# Side-chain replacements in an antibody Fv designed against YgaB

The starting design was an antibody Fv modelled against a helical surface of YgaB from Bacillus, with VH supplying most of the contacts. The structures were computed, and every effect on binding described here came from calculation rather than experiment.

Target sequence: MPEFENLVQGQMEIMDKLLYLQAEIERCQKIEKELAALEKKAQLLSIREDISQKRKDLAQIQDLFQKQTEQVIQAYQRIEA

Starting design: VH: QVQLQESGPGLVKPSETLSLTCTVSGFSYRYYDDHWVRQAPGKGLEWLGVIKLRRRPYYNTPFTSRLTISVDTSKNQFSLKLSSVTAADTAVYYCARSFIYEFGHWGQGTLVTVSS VL: EIVLTQSPDFQSVTPKEKVTITCRASQSYVLPVHWYQQKPDQSPKLLIKHTDELESGIPSRFSGSGSGTDFTLTINSLEAEDAATYYCQQSSESYTTFGQGTKLEIK

Predicted complex (target, then binder):
Amino acid sequence: MPEFENLVQGQMEIMDKLLYLQAEIERCQKIEKELAALEKKAQLLSIREDISQKRKDLAQIQDLFQKQTEQVIQAYQRIEA
Amino acid sequence: QVQLQESGPGLVKPSETLSLTCTVSGFSYRYYDDHWVRQAPGKGLEWLGVIKLRRRPYYNTPFTSRLTISVDTSKNQFSLKLSSVTAADTAVYYCARSFIYEFGHWGQGTLVTVSS
Amino acid sequence: EIVLTQSPDFQSVTPKEKVTITCRASQSYVLPVHWYQQKPDQSPKLLIKHTDELESGIPSRFSGSGSGTDFTLTINSLEAEDAATYYCQQSSESYTTFGQGTKLEIK
């Protein structure tokens, strides 16, 4: 059904962004530790602002992922009915 | 904090190529999608195309043969080239950015007039 | 290809009244709708995302609802500053479409 296929494709796109963003946050946190150890205050402030914004985006995409997972389940149940 | 600004010539001759650049300032995150949208005078919004993370650009069907959207990540810029323009391509051109399909950030728009 | 049809095309309204704008998709792809406000000589501004989520900084008098093919933008207690053109939008991975627009004017 096009409805189910659209939901699955949307879920895959959201997952791609989620996984990419998680990896980016991990990379930035490694850089943050290095900057903190080197006491580079200006660069440390900049990376922390970057991490903060990425976490906000991650929270949004995690919420959307959960909501769309519920829609995928409901669409699948309609097919099985 | 994210800002988009269109730039390019405001006047283009028929049959030539319309070329615009959008500069993104603030945090330029690669997981956002970058779009071009236009609006003919007195008309509605018309989506032209998008560049997505790690994907080829997608173009609105009427434009697939004339439109190229590209990105220069080193300059935080993405560009539009529309070939073989006519008067029907006269419009305000917007660059816009989406996170998950919603267009939360828009440039100011730039009027491009196609005229002899 | 999805066509979004808005209703009405134009509406003249009195301040403090409730306004309802509809957006109908030509096919049910189970996609959310996003709503934009555009004032003359300005860029569109996101009002409602994902059908019913109010964008940060947007007054609570705006709300959205809908599912399937039928979606609604509601303005509870219209204010003079709400005179503008309103657009609905849907996107999938590979395409985006806008409704034709609804112009609201103040009586």

Residues were numbered sequentially along each chain, not by an antibody scheme. VH Y31 lay against target Y20, L21, K54 and D57, while VH I100 met the hydrophobic target residues I14, I61 and L64. Charged VH side chains faced target E13, D16 and K17, and the first VL loop reached target E3, N6 and L7. Each candidate was made from, and compared with, the best design so far, termed the reference.

## VH K52→L + R55→G

In the second VH loop, K52 formed a salt bridge with target E13, and R55 another with target D16. When leucine and glycine took their places, predicted binding was diminished. No reliable pose emerged. Withdrawing two positive charges from an acidic patch was a plausible cause, although neither replacement could be blamed individually.

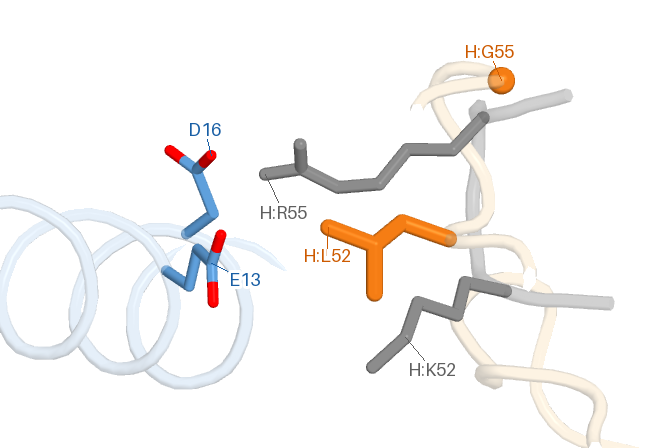
VH K52→L + R55→G near target E13 and D16, with old side chains in gray, new ones in orange and target residues in blue. Each close-up shows one of several predicted models, with close polar atoms joined by dashes; the text goes by what most predictions agree on, which may be fewer bonds.

## VH K52→R

Arginine replaced the lysine that paired with target E13. This candidate was predicted to bind about as well as the reference. VH R52 held no persistent contact, and VH Y101 stopped packing against target E13, suggesting that this particular salt bridge was dispensable while the loop kept its charge.

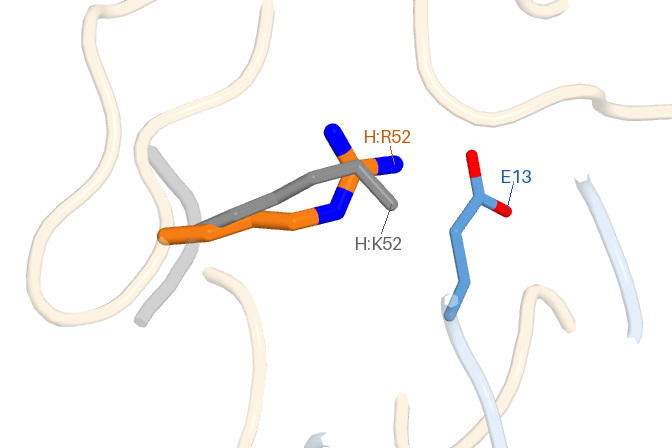
VH K52→R beside target E13.

## VL E53→R

VL E53 paired with target K67 but also lay near the like-charged target D63. Introducing arginine gave no appreciable shift in predicted binding. The new residue paired with D63 and lay near K67, so one balance of attraction and repulsion had apparently been exchanged for another.

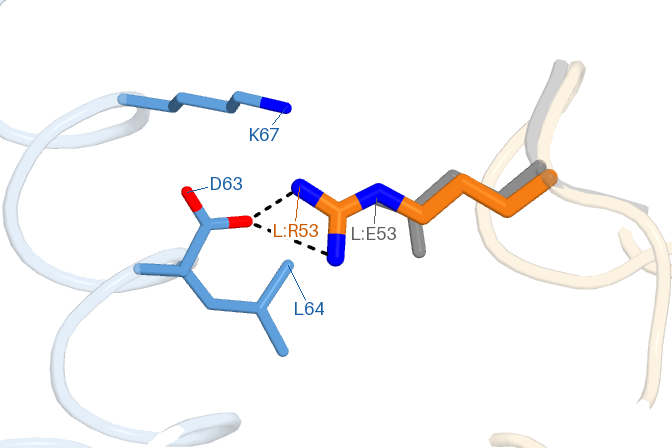
VL E53→R with target D63, L64 and K67.

## VH D33→R

Here a charge reversal was examined at VH D33, which formed a salt bridge with target K17 close to target E13. Modelled binding was greatly diminished, and the complex could not be positioned with confidence. Although arginine might have suited E13, it probably set a bulky positive group against K17, where an acid had been.

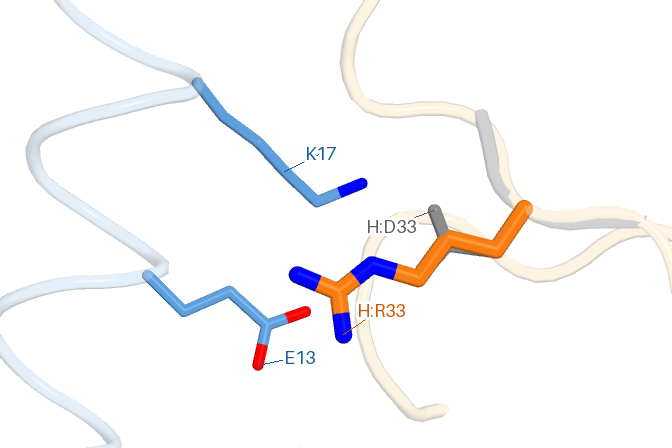
VH D33→R with target E13 and K17, the candidate laid onto the reference pose.

## VH Y29→D

VH Y29 hydrogen-bonded to target D50 and rested against target Q53 and K54. The aspartate candidate was expected to bind about as avidly as the reference. D29 formed a salt bridge with K54, VH F27 settled against Q53, and VH R54 took over target D16 from VH R55. The new contacts may have offset the loss of the ring.

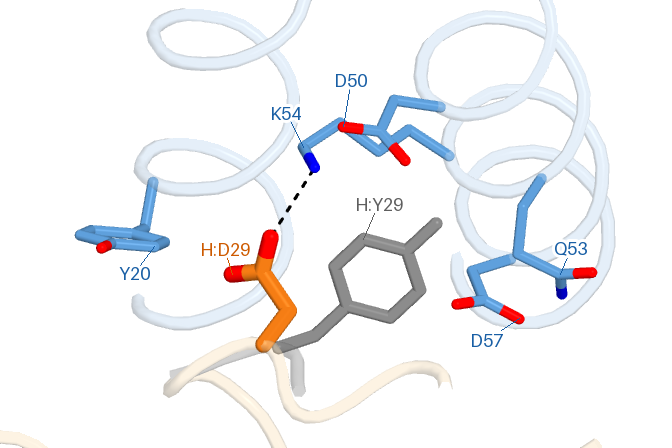
VH Y29→D among target Y20, D50, Q53, K54 and D57.

## VH Y31→K + F99→E

Both aromatic residues made backbone hydrogen bonds with target K17. VH Y31 also contacted target Y20, L21, K54 and D57, hydrogen-bonding to the last, while VH F99 lay on target D57 and Q60. Introducing lysine and glutamate produced a steep decline in predicted binding and left no dependable pose. Charged side chains presumably could not reproduce the broad packing of the rings, but their separate effects were unresolved.

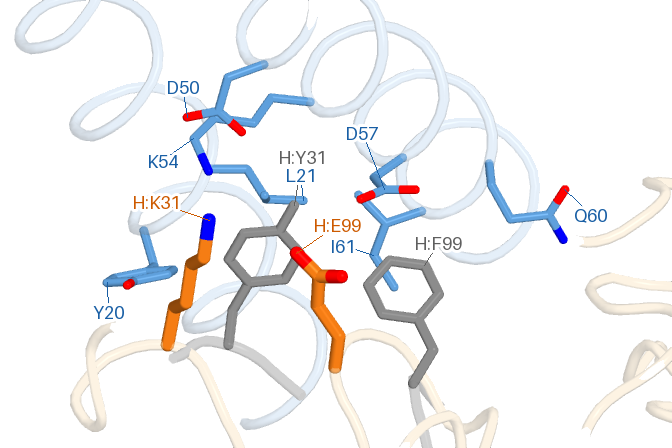
VH Y31→K + F99→E with target Y20, L21, D50, K54, D57, Q60 and I61.

## VH Y29→W

Tryptophan was examined in place of the tyrosine that contacted target D50, Q53 and K54. Computed binding was diminished by it. W29 kept no stable contact with the target. The larger ring probably fitted poorly, offering neither the hydroxyl of tyrosine nor the compensating charge of aspartate.

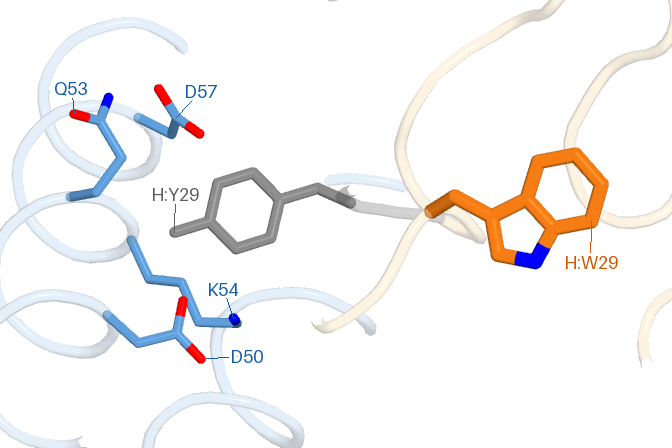
VH Y29→W near target D50, Q53, K54 and D57.

## VH R30→H

VH R30 only grazed target Y20. With histidine there, the candidate was expected to bind about as well as the reference. H30 touched Y20 just as lightly, consistent with a peripheral position that contributed little in this setting.

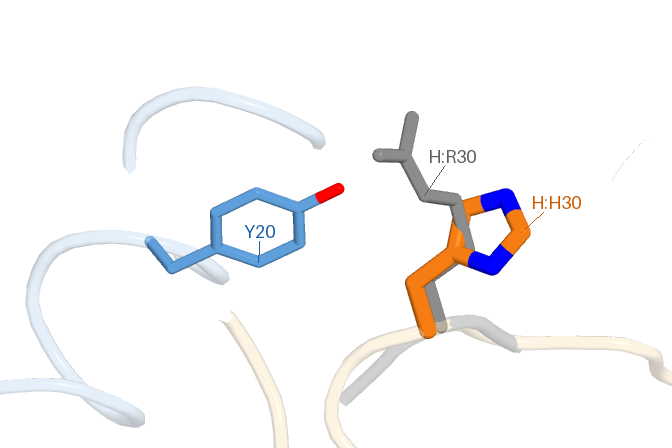
VH R30→H beside target Y20.

## VH F99→S

Serine replaced the ring that lay against target D57 and Q60, and the result was a decline in predicted binding. S99 kept the backbone hydrogen bond to target K17, but the packing disappeared and the pose shifted. VH Y29 lost its hydrogen bond to target D50, and VH Y31 lost its backbone bond to K17 and its contact with target L21. New interactions, including a salt bridge from VH R30 to D57, evidently did not compensate. The phenyl ring therefore seemed to help seat the neighbouring loop.

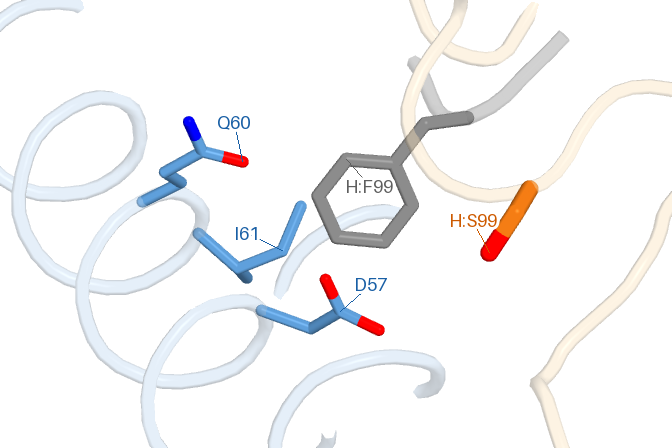
VH F99→S with target D57, Q60 and I61.

## VH F27→H

Here histidine was examined at VH F27, which made only glancing contact with target D50. Predicted binding was enhanced, and the candidate became the reference. H27 likewise only brushed D50, so the contacts did not explain the gain, although a polar ring may be better suited to the surroundings of a carboxylate.

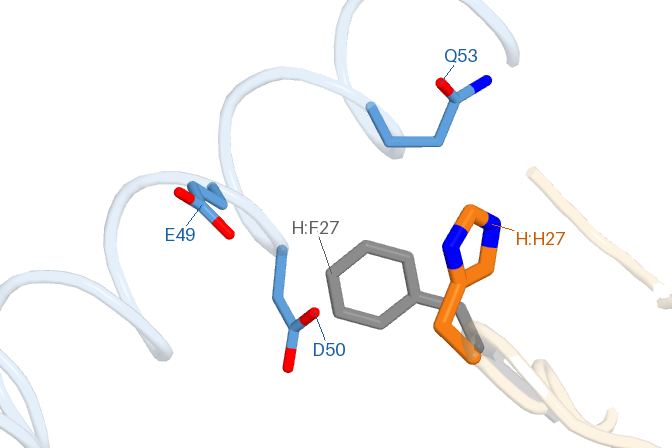
VH F27→H near target E49, D50 and Q53.

## VH I100→W

VH I100 sat against target I14, I61 and L64. The tryptophan candidate was predicted to bind less avidly than the reference. W100 retained I14 and L64, lost I61 and spread onto target G10, E13 and K17, while VH R30 gained contact with target Y20. The hydrophobic patch apparently suited a compact aliphatic group better than a ring extending onto charged neighbours.

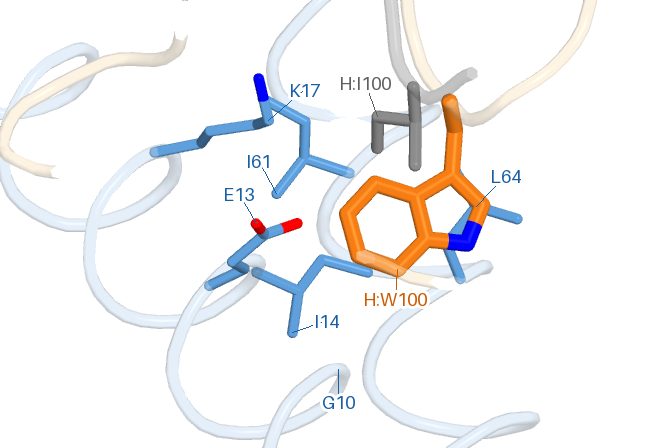
VH I100→W among target G10, E13, I14, K17, I61 and L64.

## VH P57→I + VL E93→D

VH P57 had no lasting target contact, whereas VL E93 pressed against the like-charged target E13. Introducing isoleucine and aspartate brought an improvement in modelled binding, and both were carried forward. VH I57 still made no steady contact, and VL D93 only skimmed target Q9 and E13. The shorter acid may have eased repulsion, or removing proline may have relaxed the VH loop; the pair did not distinguish these explanations.

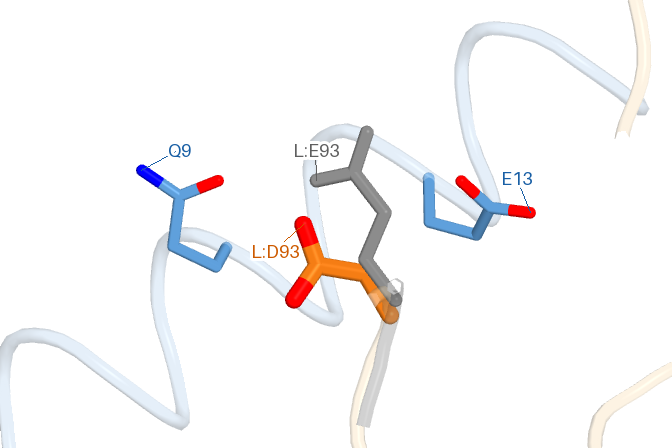
VL E93→D with target Q9 and E13.

## VH F99→Y + VL H50→L

These replacements involved VH F99, which contacted target K17, D57 and Q60, and VL H50, which rested on target L64. Together they sharply diminished predicted binding, and no trustworthy pose was obtained. The added hydroxyl might have crowded a close-fitting site, or leucine might have fitted poorly at L64, but neither effect was isolated.

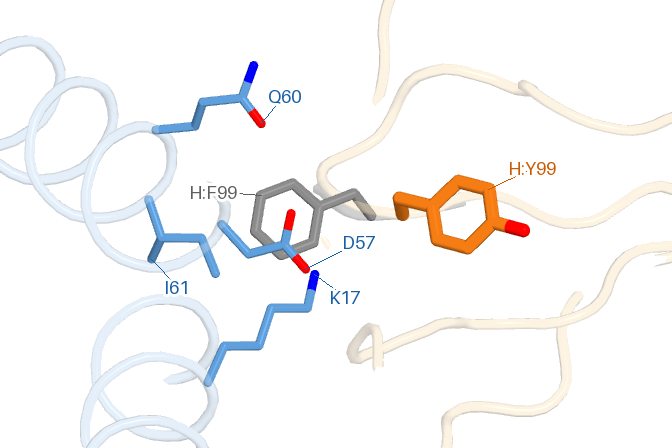
VH F99→Y with target K17, D57, Q60 and I61.

## VH Y29→D revisited

Aspartate again replaced the tyrosine contacting target D50, Q53 and K54, now in a reference carrying VH H27, VH I57 and VL D93. This candidate was expected to bind less avidly than the reference. D29 paired with K54 as before but also lay near the negative D50, and a hydrogen bond that VH H27 had by then formed with D50 was lost. VH Y32 also lost packing against target D57, and VL D93 moved against target E13. The earlier tolerance of aspartate may thus have depended on its neighbours, particularly VH F27.

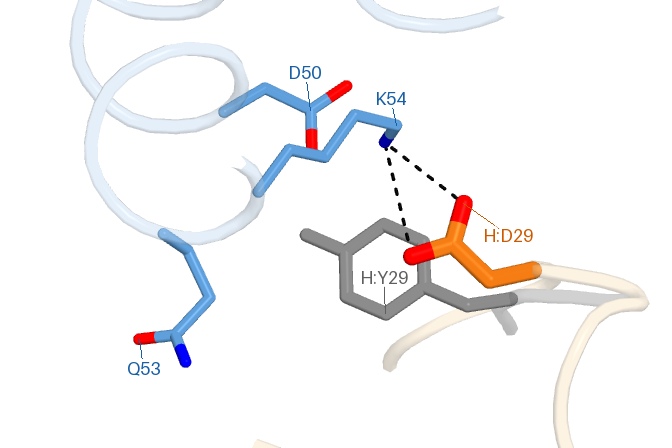
VH Y29→D beside target D50, Q53 and K54.

## VH L53→P

In the reference, VH L53 covered target D16, K17 and Y20. Introducing proline caused a large decline in computed binding. P53 scarcely reached K17, VH Y32 lost packing against target D57, and VL D93 came against target E13. Proline probably removed a useful nonpolar surface and may also have distorted the loop backbone.

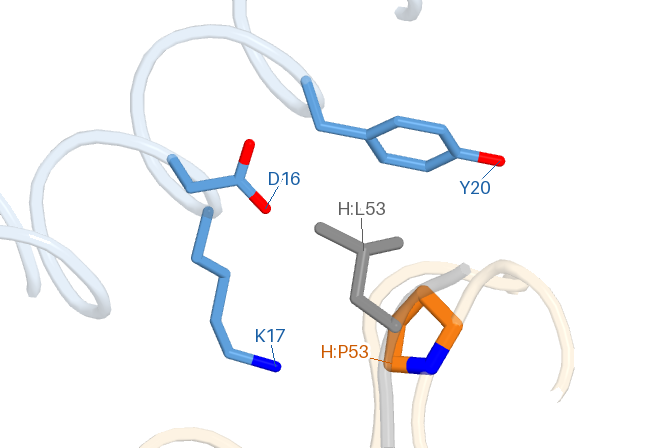
VH L53→P with target D16, K17 and Y20.

## VH Y101→F

Here the hydroxyl was removed from VH Y101, which leaned on target E13. Predicted binding was essentially unaffected. F101 contacted target G10 as well as E13. Among several changes elsewhere, VH R56 gained a salt bridge to target D16 as VH L53 lost contact with it, and VL Y29 moved from target N6 to E3. The ring alone appeared sufficient.

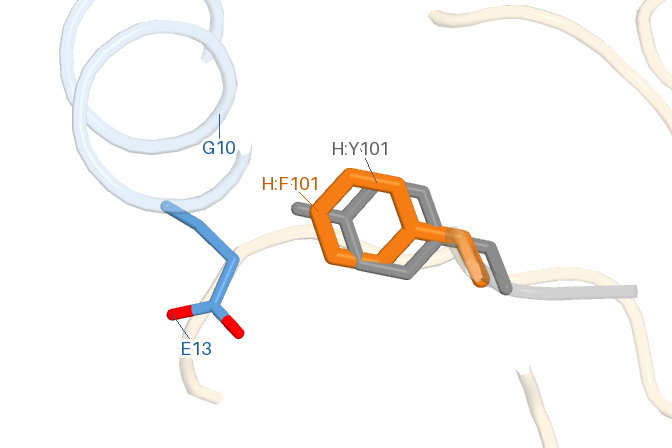
VH Y101→F near target G10 and E13.

## VL D93→G

Glycine replaced the aspartate that lightly touched target Q9 and E13. This candidate was predicted to bind more avidly than the reference, and it took over that role. G93 lay in faint contact with target N6, L7 and G10. VH Y58 now hydrogen-bonded to E13, and VH R56 rested against E13 and paired with target D16, although VH Y32, VL Y29 and VL V30 lost some packing. Removing the acid plausibly let the second VH loop settle closer to the acidic patch.

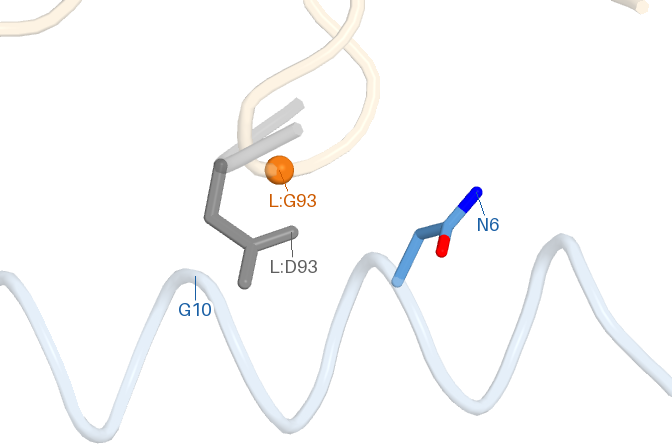
VL D93→G with target N6 and G10, the previous binder laid onto the new pose.

## VL L31→Q

VL L31 lay against target L7, Q68 and Q71. Introducing glutamine yielded no clear shift in predicted binding, and it was not retained. Q31 merely grazed Q71 and VH Y101 lost contact with Q68, while VH Y31 and I100 gained packing against target K17. Gains at the centre may have balanced losses at the edge.

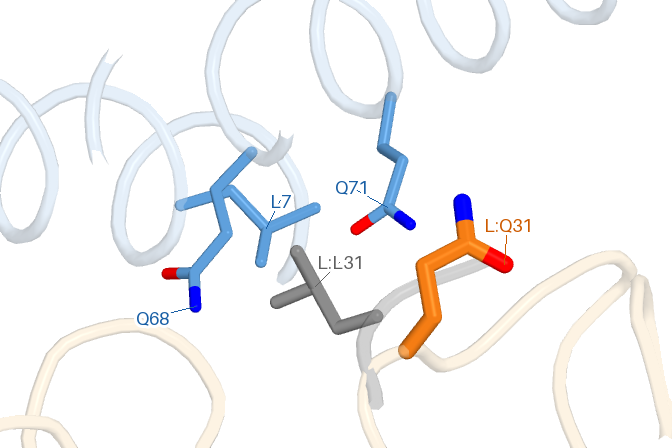
VL L31→Q with target L7, Q68 and Q71.

## The highest-ranked design and the preferences of YgaB

The best design carried VH F27→H + VH P57→I + VL E93→G, the last by way of aspartate. It was predicted to bind far better than the starting design, and its interface was modelled with confidence.

Final design: VH: QVQLQESGPGLVKPSETLSLTCTVSGHSYRYYDDHWVRQAPGKGLEWLGVIKLRRRIYYNTPFTSRLTISVDTSKNQFSLKLSSVTAADTAVYYCARSFIYEFGHWGQGTLVTVSS VL: EIVLTQSPDFQSVTPKEKVTITCRASQSYVLPVHWYQQKPDQSPKLLIKHTDELESGIPSRFSGSGSGTDFTLTINSLEAEDAATYYCQQSSGSYTTFGQGTKLEIK

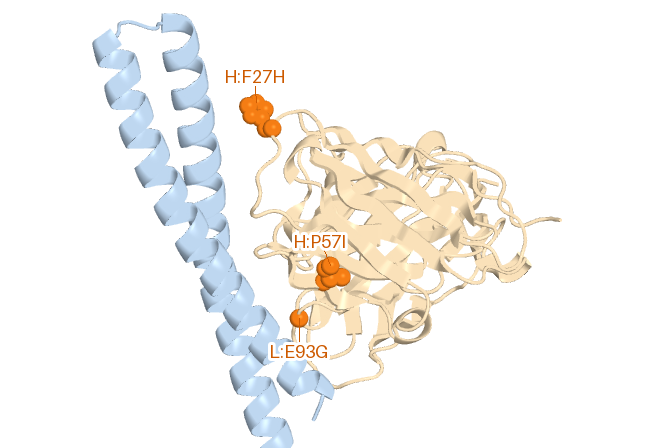
The whole final complex, with the target in pale blue, the binder in pale orange and side chains differing from the start as orange spheres.

The predictions favoured an aromatic and aliphatic core. VH Y31 spanned target Y20, L21, K54 and D57; VH F99 lay on target D57, Q60 and I61; VH I100 met target I14 and L64; and VH L53 covered target D16, K17 and Y20. Single replacements supported the last three, whereas Y31 was changed only in a pair. Near target D50, the preferred combination was VH H27 with VH Y29, and either tyrosine or phenylalanine served at VH 101.

Around this core, the predictions favoured complementary charge: an acid at VH 33 for target K17, basic residues in the second VH loop for target E13 and D16, and glycine rather than an acid at VL 93. VH 30, VL 31 and VL 53 tolerated the replacements tried. The changes the predictions disfavoured were arginine at VH 33, proline at VH 53, serine at VH 99, tryptophan at VH 29 or 100, and aspartate at VH 29 in the design carrying VH H27. They also weighed against the paired loss of positive charge at VH 52 and 55, charged residues at both VH 31 and 99, and VH F99→Y + VL H50→L.